Designing a minibinder against chorismate lyase

The target is chorismate lyase from Pseudoalteromonas, possibly a single domain of the protein.

Target sequence: MIVLKHPLSIDFSWQSSLSELSVPAALKPVLSDTGSLTERLKQKSADFKVVVLNEQPITAKLWGETAHDYICREVLLYCDEVVQVYAQSWISIPACEKGVEQLGDTPLGEVLFQNELWQRSELEMAEVESREELAQLLKRSDITRMPIFARRRIFSQSEAHVMVCEVFLPEVLDAA

The site spans strands, a short helical stretch and an adjoining loop, and mixes hydrophobic with acidic side chains. The binder is a helical protein of 70 residues.

Starting binder: MNFDFSKLTERNPKIGGAMIALLIIAEQKGMSEEEFLDLVDERIAKFDAATRAEWRELFREAYREFKAAQ

Here is the predicted structure of the unmutated complex.
């Protein structure tokens, strides 16, 4: 058993193409879907729920040569009481100034995908490299014995940016 | 900035992230308590009156704790 540090590490080998990853065929459409993950999960479930695990300020270099101040939020996304996704959002302070702060359980995607002013980067994908942290967080050892995949992208508007990272659990492939 | 935000987020799980964000903005811009609460009022305007009243007081308390620690 390890002591979990929040946020969990997402320092993976990020790639812009699925061709270098051994991704199960069924997962490829999910990883490459450029639309709202929240909407995808709501459509396949009767009950969609966001559980906030942690929120904290962090100064980090996520993009480019300059460190920025962020609010980092960790969540679990559930469909019908079954966890589907572990996600991190890194919201720069200029993005908070534009109203992207998170009040209550409002999904971040509703803010970012419904506003054409936010530009979206291409998706990057990776195999999760430290599954033990995630397994301990979720109290499920089975995920240490299977490949787990993640994606990330940046939403930007002038100096404001938000990075969203989503780690997909096997249940994301379950039928509605 | 040397303030333990974890106490705020533990006490206020529904608005803790917004508390951190708006306090950092207020510090960077040198906002008074009145200016901070004007910003809060703008950001919570979409919620019902009872929620706005409750959350506004929680934000005021957070601002005062934050400023007292500076």
């Amino acid at each position: 058993m390890i002591v979990l540090k929040h946020p969990l590490s997402i320092d993976f080998s990020w790639q812009s193409s699925l061709s270098e990853l051994s991704v199960p065929a069924a997962l490829k459409p999910v990883l490459s879907d450029t639309g709202s993950l929240t909407e995808r999960l709501k459509q396949k479930s009767a009950d969609f729920k966001v559980v906030v695990l942690n929120e904290q300020p962090i100064t980090a270099k996520l993009w480019g040569e300059t460190a920025h101040d962020y609010i980092c939020r960790e969540v679990l996304l559930y469909c019908d009481e079954v966890v589907q996704v572990y996600a991190q959002s890194w919201i720069s302070i200029p993005a908070c100034e534009k109203g992207v702060e998170q009040l209550g359980d409002t999904p971040l995607g509703e803010v970012l995908f419904q506003n054409e002013l936010w530009q979206r980067s291409e998706l990057e994908m990776a195999e999760v490299e430290s599954r033990e942290e995630l397994a301990q967080l979720l109290k499920r050892s089975d995920i240490t014995r299977m490949p787990i995949f993640a994606r990330r992208r940046i939403f930007s508007q002038s100096e404001a940016h938000v990075m969203v990272c989503e780690v997909f659990l096997p249940e994301v492939l379950d039928a509605a | 900035m040397n303030f333990d935000f974890s106490k705020l987020t533990e006490r206020n799980p529904k608005i803790g992230g917004a508390m951190i964000a708006l306090l950092i903005i207020a510090e960077q811009k040198g906002m008074s308590e009145e200016e901070f609460l004007d910003l809060v009022d703008e950001r919570i305007a979409k919620f019902d009156a009872a929620t706005r009243a409750e959350w506004r007081e929680l934000f005021r308390e957070a601002y005062r704790e934050f400023k007292a620690a500076q």

At the outset, the binder's second helix lies across the target's E55, P57, I71, I93 and C96, while the binder's I15, A18, F47 and W55 gather around the target's L103. All structures and binding changes here are computational predictions, and none is confirmed by measurement. Each variant is built on the best design so far and compared with it, and mutated positions always belong to the binder.

Variant 1. With F to A at position 5 and R to M at position 43 in place, predicted binding falls sharply. In the starting design, F5 in the first helix rests on the target's P57. R43, in the third helix, hydrogen-bonds to the backbone of the target's C96 and E97 and forms a salt bridge with E101. Alanine lacks the ring and methionine the charge, but the variant cannot be placed reliably on the target, and the two effects cannot be separated.

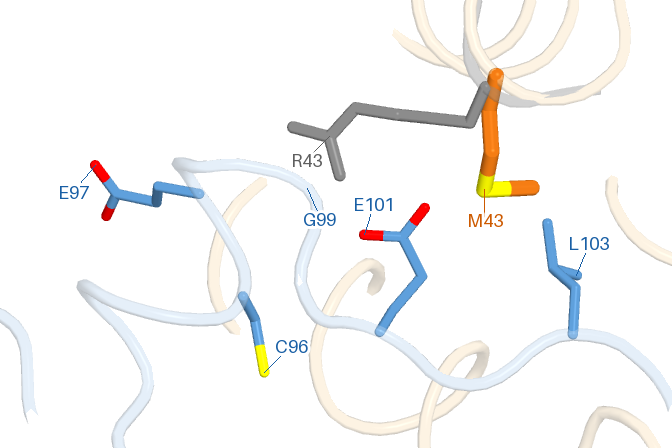
R to M at position 43, laid onto the earlier design's pose near target C96, E97 and E101, with the old side chain gray, the new one orange and target residues blue. Each close-up shows one of several predicted models, with close polar atoms joined by dashes; a bond that most other predictions lack is treated as absent in the text.

Variant 2. Following F to Y at position 5 and I to V at position 44, the modelled complex is about equally stable. Tyrosine keeps an aromatic ring against the target's P57, and position 44, in the third helix, only grazes the target's L103 with either side chain. Neither mutation is kept.

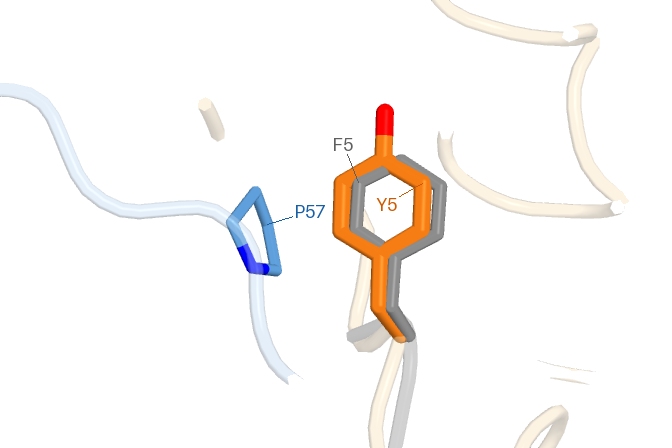
F to Y at position 5, beside target P57.

Variant 3. With F to I at position 5, predicted binding comes out weaker than for the best design so far. Isoleucine scarcely reaches the target's P57, although the binder's A21 gains contact with the target's I71. A flat aromatic face probably covers proline better than a shorter, branched chain does. F5 stays.

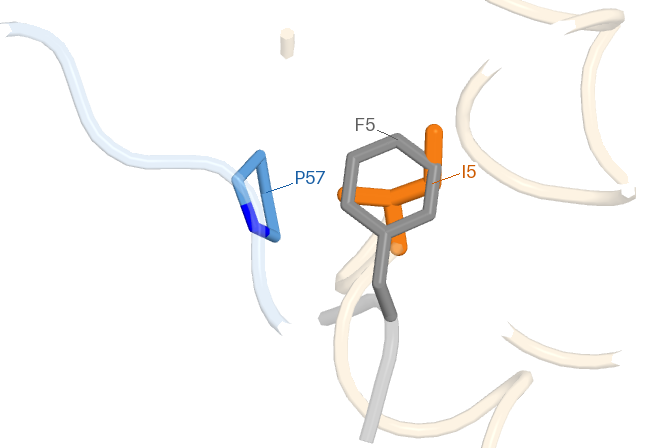
F to I at position 5, beside target P57.

Variant 4. After L to I at position 23 and Q to R at position 28, both in the second helix, the predicted affinity is higher. Where glutamine only brushed the target, arginine forms a salt bridge with the target's D69 and lies against I93. Position 23 makes no lasting contact either way. Elsewhere, the binder's T9 gains a hydrogen bond to the target's E55, P13 a backbone hydrogen bond to R73, and I24 contact with P57. Arginine is the likelier contributor, though it is not tested alone. Both mutations carry forward.

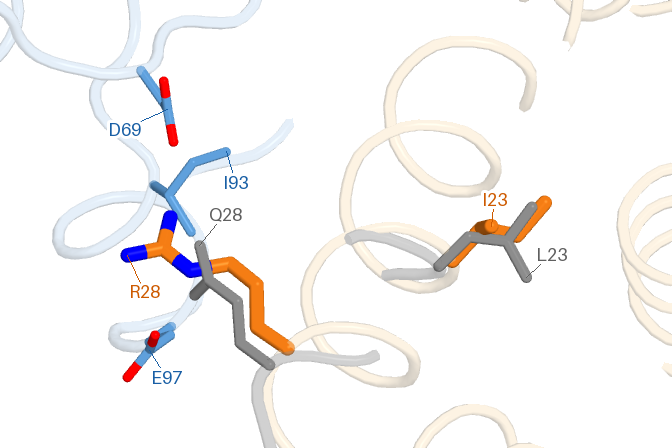
Q to R at position 28 and L to I at position 23, with target D69, I93 and E97.

Variant 5. If the binder takes on K to S at position 14, its engagement with the target is expected to be impaired. This loop residue keeps its backbone hydrogen bond to the target's G104 but no longer packs against it, which suggests that a long side chain helps seat the loop. The binder's T9 also loses its hold on the target's E55, and P13 its bond to R73. K14 stays.

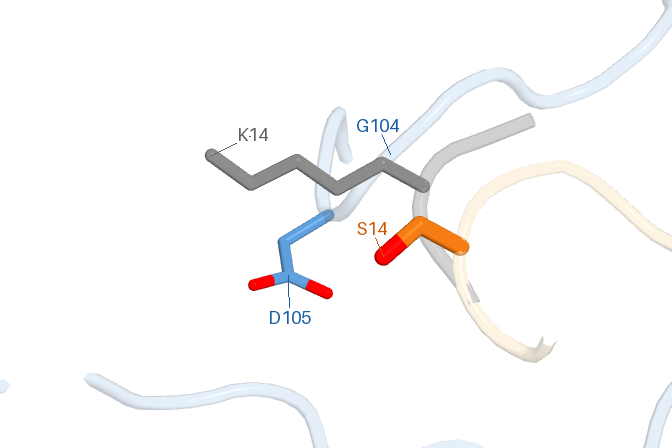
K to S at position 14, near target G104 and D105.

Variant 6. With S to N at position 6 in place, predicted binding rises. Serine, in the first helix, hardly meets the target's strand, whereas asparagine packs against the target's N54 and hydrogen-bonds to the backbone of E55. The added reach of the amide seems to outweigh the loss of the bond between the binder's P13 and the target's R73. N6 carries forward.

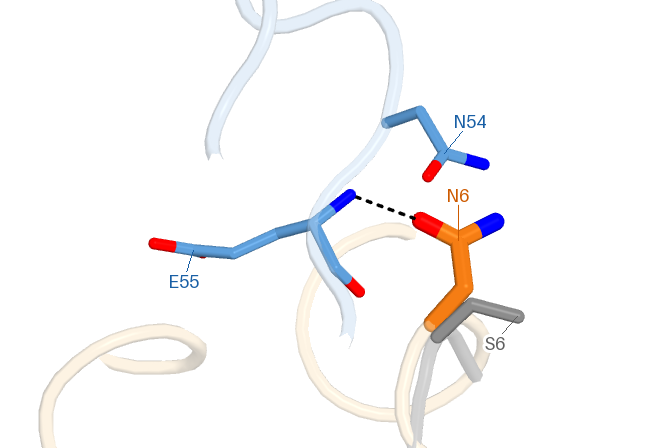
S to N at position 6, beside target N54 and E55.

Variant 7. Following I to L at position 25, the modelled complex is less stable. Both side chains pack from the second helix against the target's C96 and E97, so the contacts do not explain the difference. I25 stays.

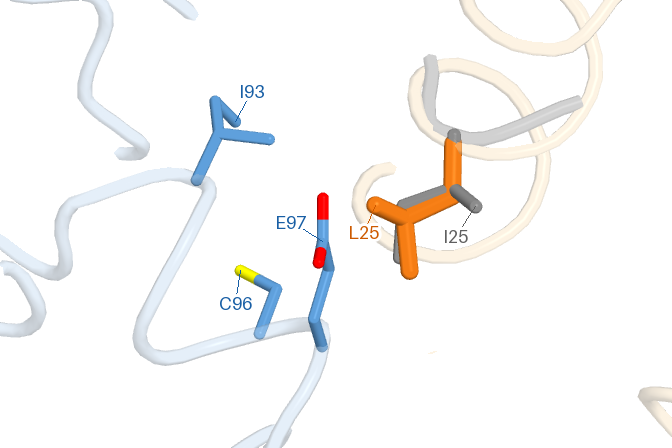
I to L at position 25, with target I93, C96 and E97.

Variant 8. With G to H at position 16 and R to A at position 43, predicted binding comes out far weaker than for the best design so far. Unlike glycine, histidine in the second helix packs on the target's V52 and hydrogen-bonds to E55 and R73, but the binder's T9 and G17 lose their own bonds to E55. Alanine gives up arginine's salt bridge to the target's E101 and its bonds to the backbone of C96 and E97. Either mutation could be responsible, and neither is kept.

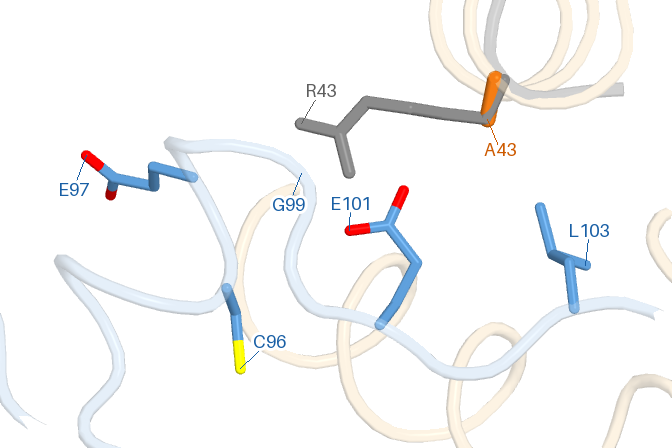
R to A at position 43, near target C96, E97, E101 and L103.

Variant 9. After K to R at position 14, the predicted affinity is about the same. In the best design so far, lysine now forms a salt bridge with the target's D105 as well as its contacts with G104. Arginine, also long and positive, reproduces them all. K14 stays.

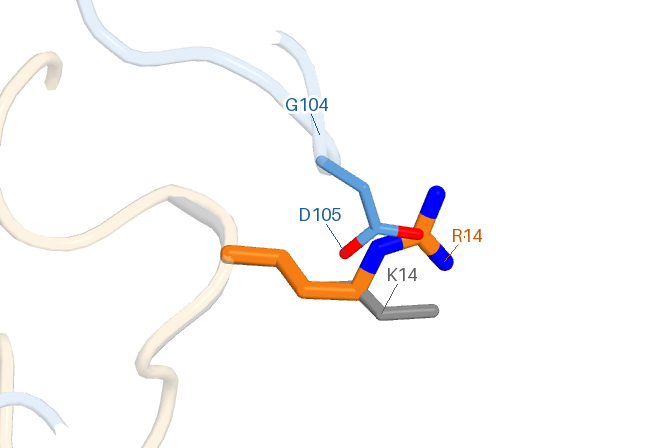
K to R at position 14, near target G104 and D105.

Variant 10. If the binder takes on N to Q at position 6 and I to M at position 20, its engagement is predicted to be severely impaired. Glutamine, one carbon longer, loses asparagine's contacts with the target's N54 and E55. Methionine, in the second helix, still packs on the target's E55, P57 and I71 and adds Q56. The binder's T9 comes away from the target's E55, and K14 stops packing on G104. The contacts point toward position 6, but neither mutation is tested alone. Both are dropped.

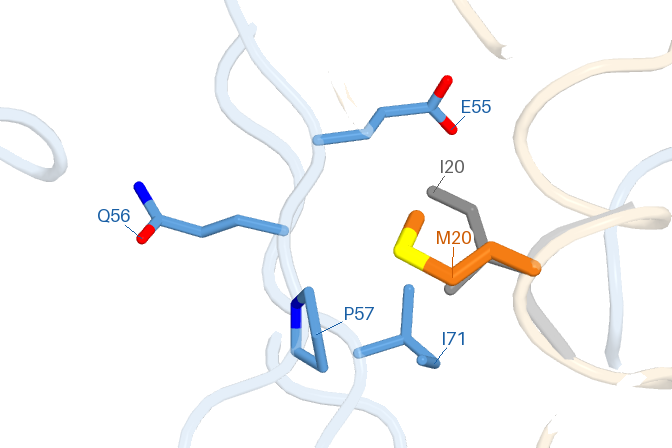
I to M at position 20, with target E55, Q56, P57 and I71.

Variant 11. With I to V at position 20 in place, predicted binding falls steeply. One carbon smaller, valine retains contact with the target's I71 but not with E55 or P57, and the binder's K14 loses its salt bridge to the target's D105. Isoleucine appears to supply the reach needed to span this patch, and it stays.

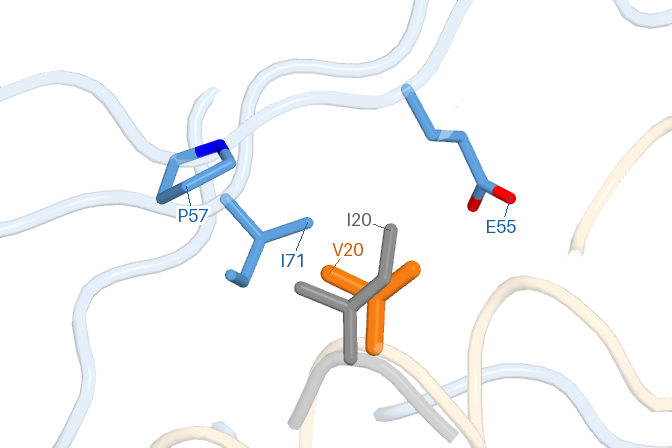
I to V at position 20, with target E55, P57 and I71.

Variant 12. Following G to D at position 16, the modelled complex is much less stable. Glycine only skims the target's E55, whereas aspartate puts a negative charge close to it. The binder's N6 loses its contacts with the target's N54 and E55, and T9 its hydrogen bond to E55. Repulsion is a likely cause, perhaps along with crowding, since histidine here also comes with a broken T9 bond. G16 stays.

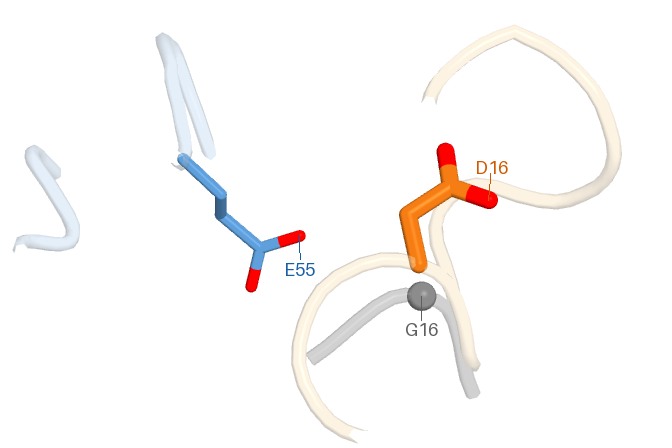
G to D at position 16, beside target E55.

Variant 13. With F to E at position 5, predicted binding comes out far weaker than for the best design so far. Glutamate still touches the target's P57, but the binder's N6 and T9 lose their hydrogen bonds to the target's E55, and N6 leaves N54. An aromatic ring may steady the first helix in a way that a flexible acid cannot. F5 stays.

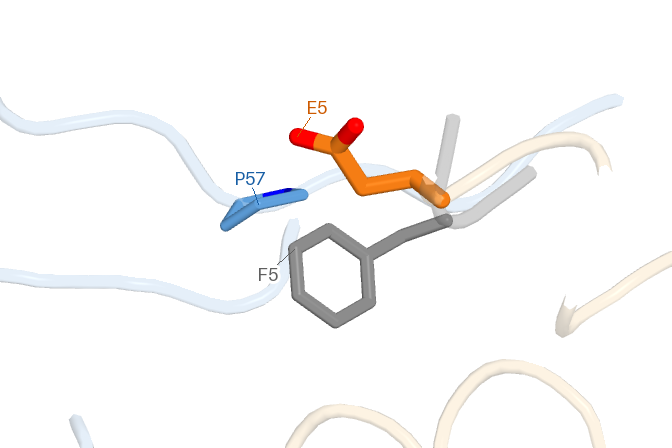
F to E at position 5, beside target P57.

Variant 14. After T to D at position 9 and K to F at position 14, the predicted affinity is much lower. Threonine, in the first helix, packs on the target's V52 and E55 and hydrogen-bonds to E55, whereas aspartate confronts that glutamate with a like charge. Phenylalanine keeps the contacts with the target's G104 and touches D105 but cannot form a salt bridge. The binder's N6 leaves the strand and I20 leaves the target's E55, while A21 gains contact with I71. Both mutations may contribute, and neither is kept.

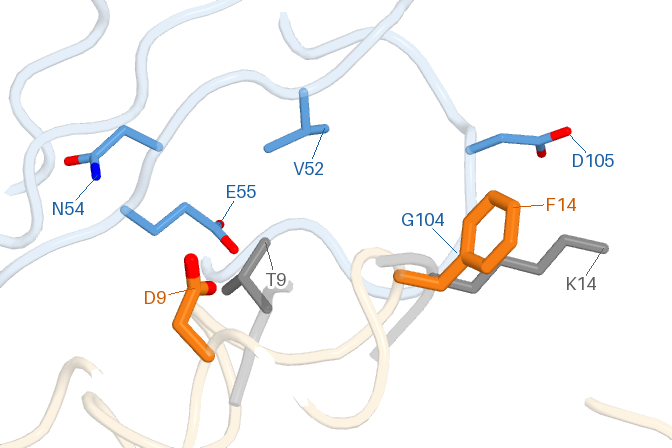
T to D at position 9 and K to F at position 14, with target V52, N54, E55, G104 and D105.

Variant 15. If the binder takes on A to D at position 21 and L to D at position 22, its engagement is expected to be badly impaired. In the second helix, A21 sits against the target's C96, while L22 has no persistent target contact. The variant yields no dependable bound structure. Burying a charge at 21 could be costly, as could disturbing the binder's fold at 22. Both mutations are dropped.

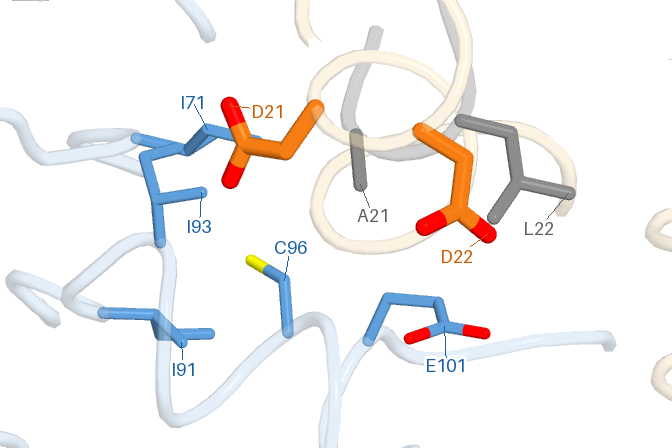
A to D at position 21 and L to D at position 22, laid onto the earlier design's pose near target I71, I91, I93, C96 and E101.

The best design overall is variant 6, which carries S to N at position 6, L to I at position 23 and Q to R at position 28. It is predicted to bind far better than the starting design, through a confidently modelled interface.

Final binder: MNFDFNKLTERNPKIGGAMIALIIIAERKGMSEEEFLDLVDERIAKFDAATRAEWRELFREAYREFKAAQ

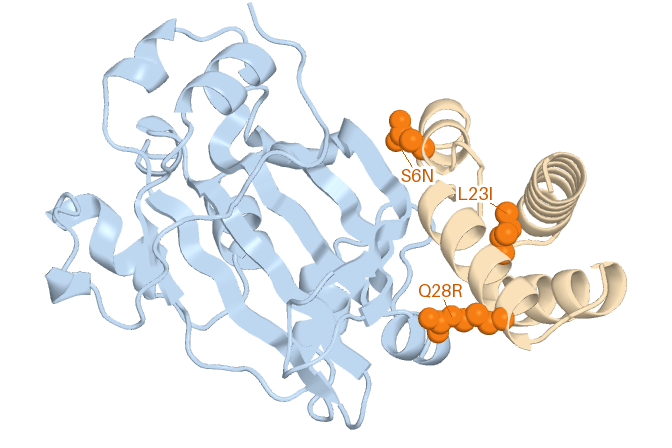
The final complex, with the target pale blue, the binder pale orange and side chains that differ from the start as orange spheres.

The predictions favor a binder that surrounds the target's E55 with neutral hydrogen-bonding partners: N6, T9 and the backbone of G17, with glycine leaving room at 16. They favor an aromatic ring at binder position 5 over the target's P57, and isoleucine at 20 and 25. The binder's A21 and I24 complete the hydrophobic face, while I15, A18, F47 and W55 pack on the target's L103.

Long, positive side chains appear to suit the target's other acids: K or R at binder position 14 for D105, R28 for D69 and R43 for E101, although the last two are never changed alone. The predictions argue against shortening 14 or 20, replacing the ring at 5 with a branched or acidic chain, and placing negative charge near the target's E55. Less certainly, they also argue against removing R43 or putting acids at binder positions 21 and 22.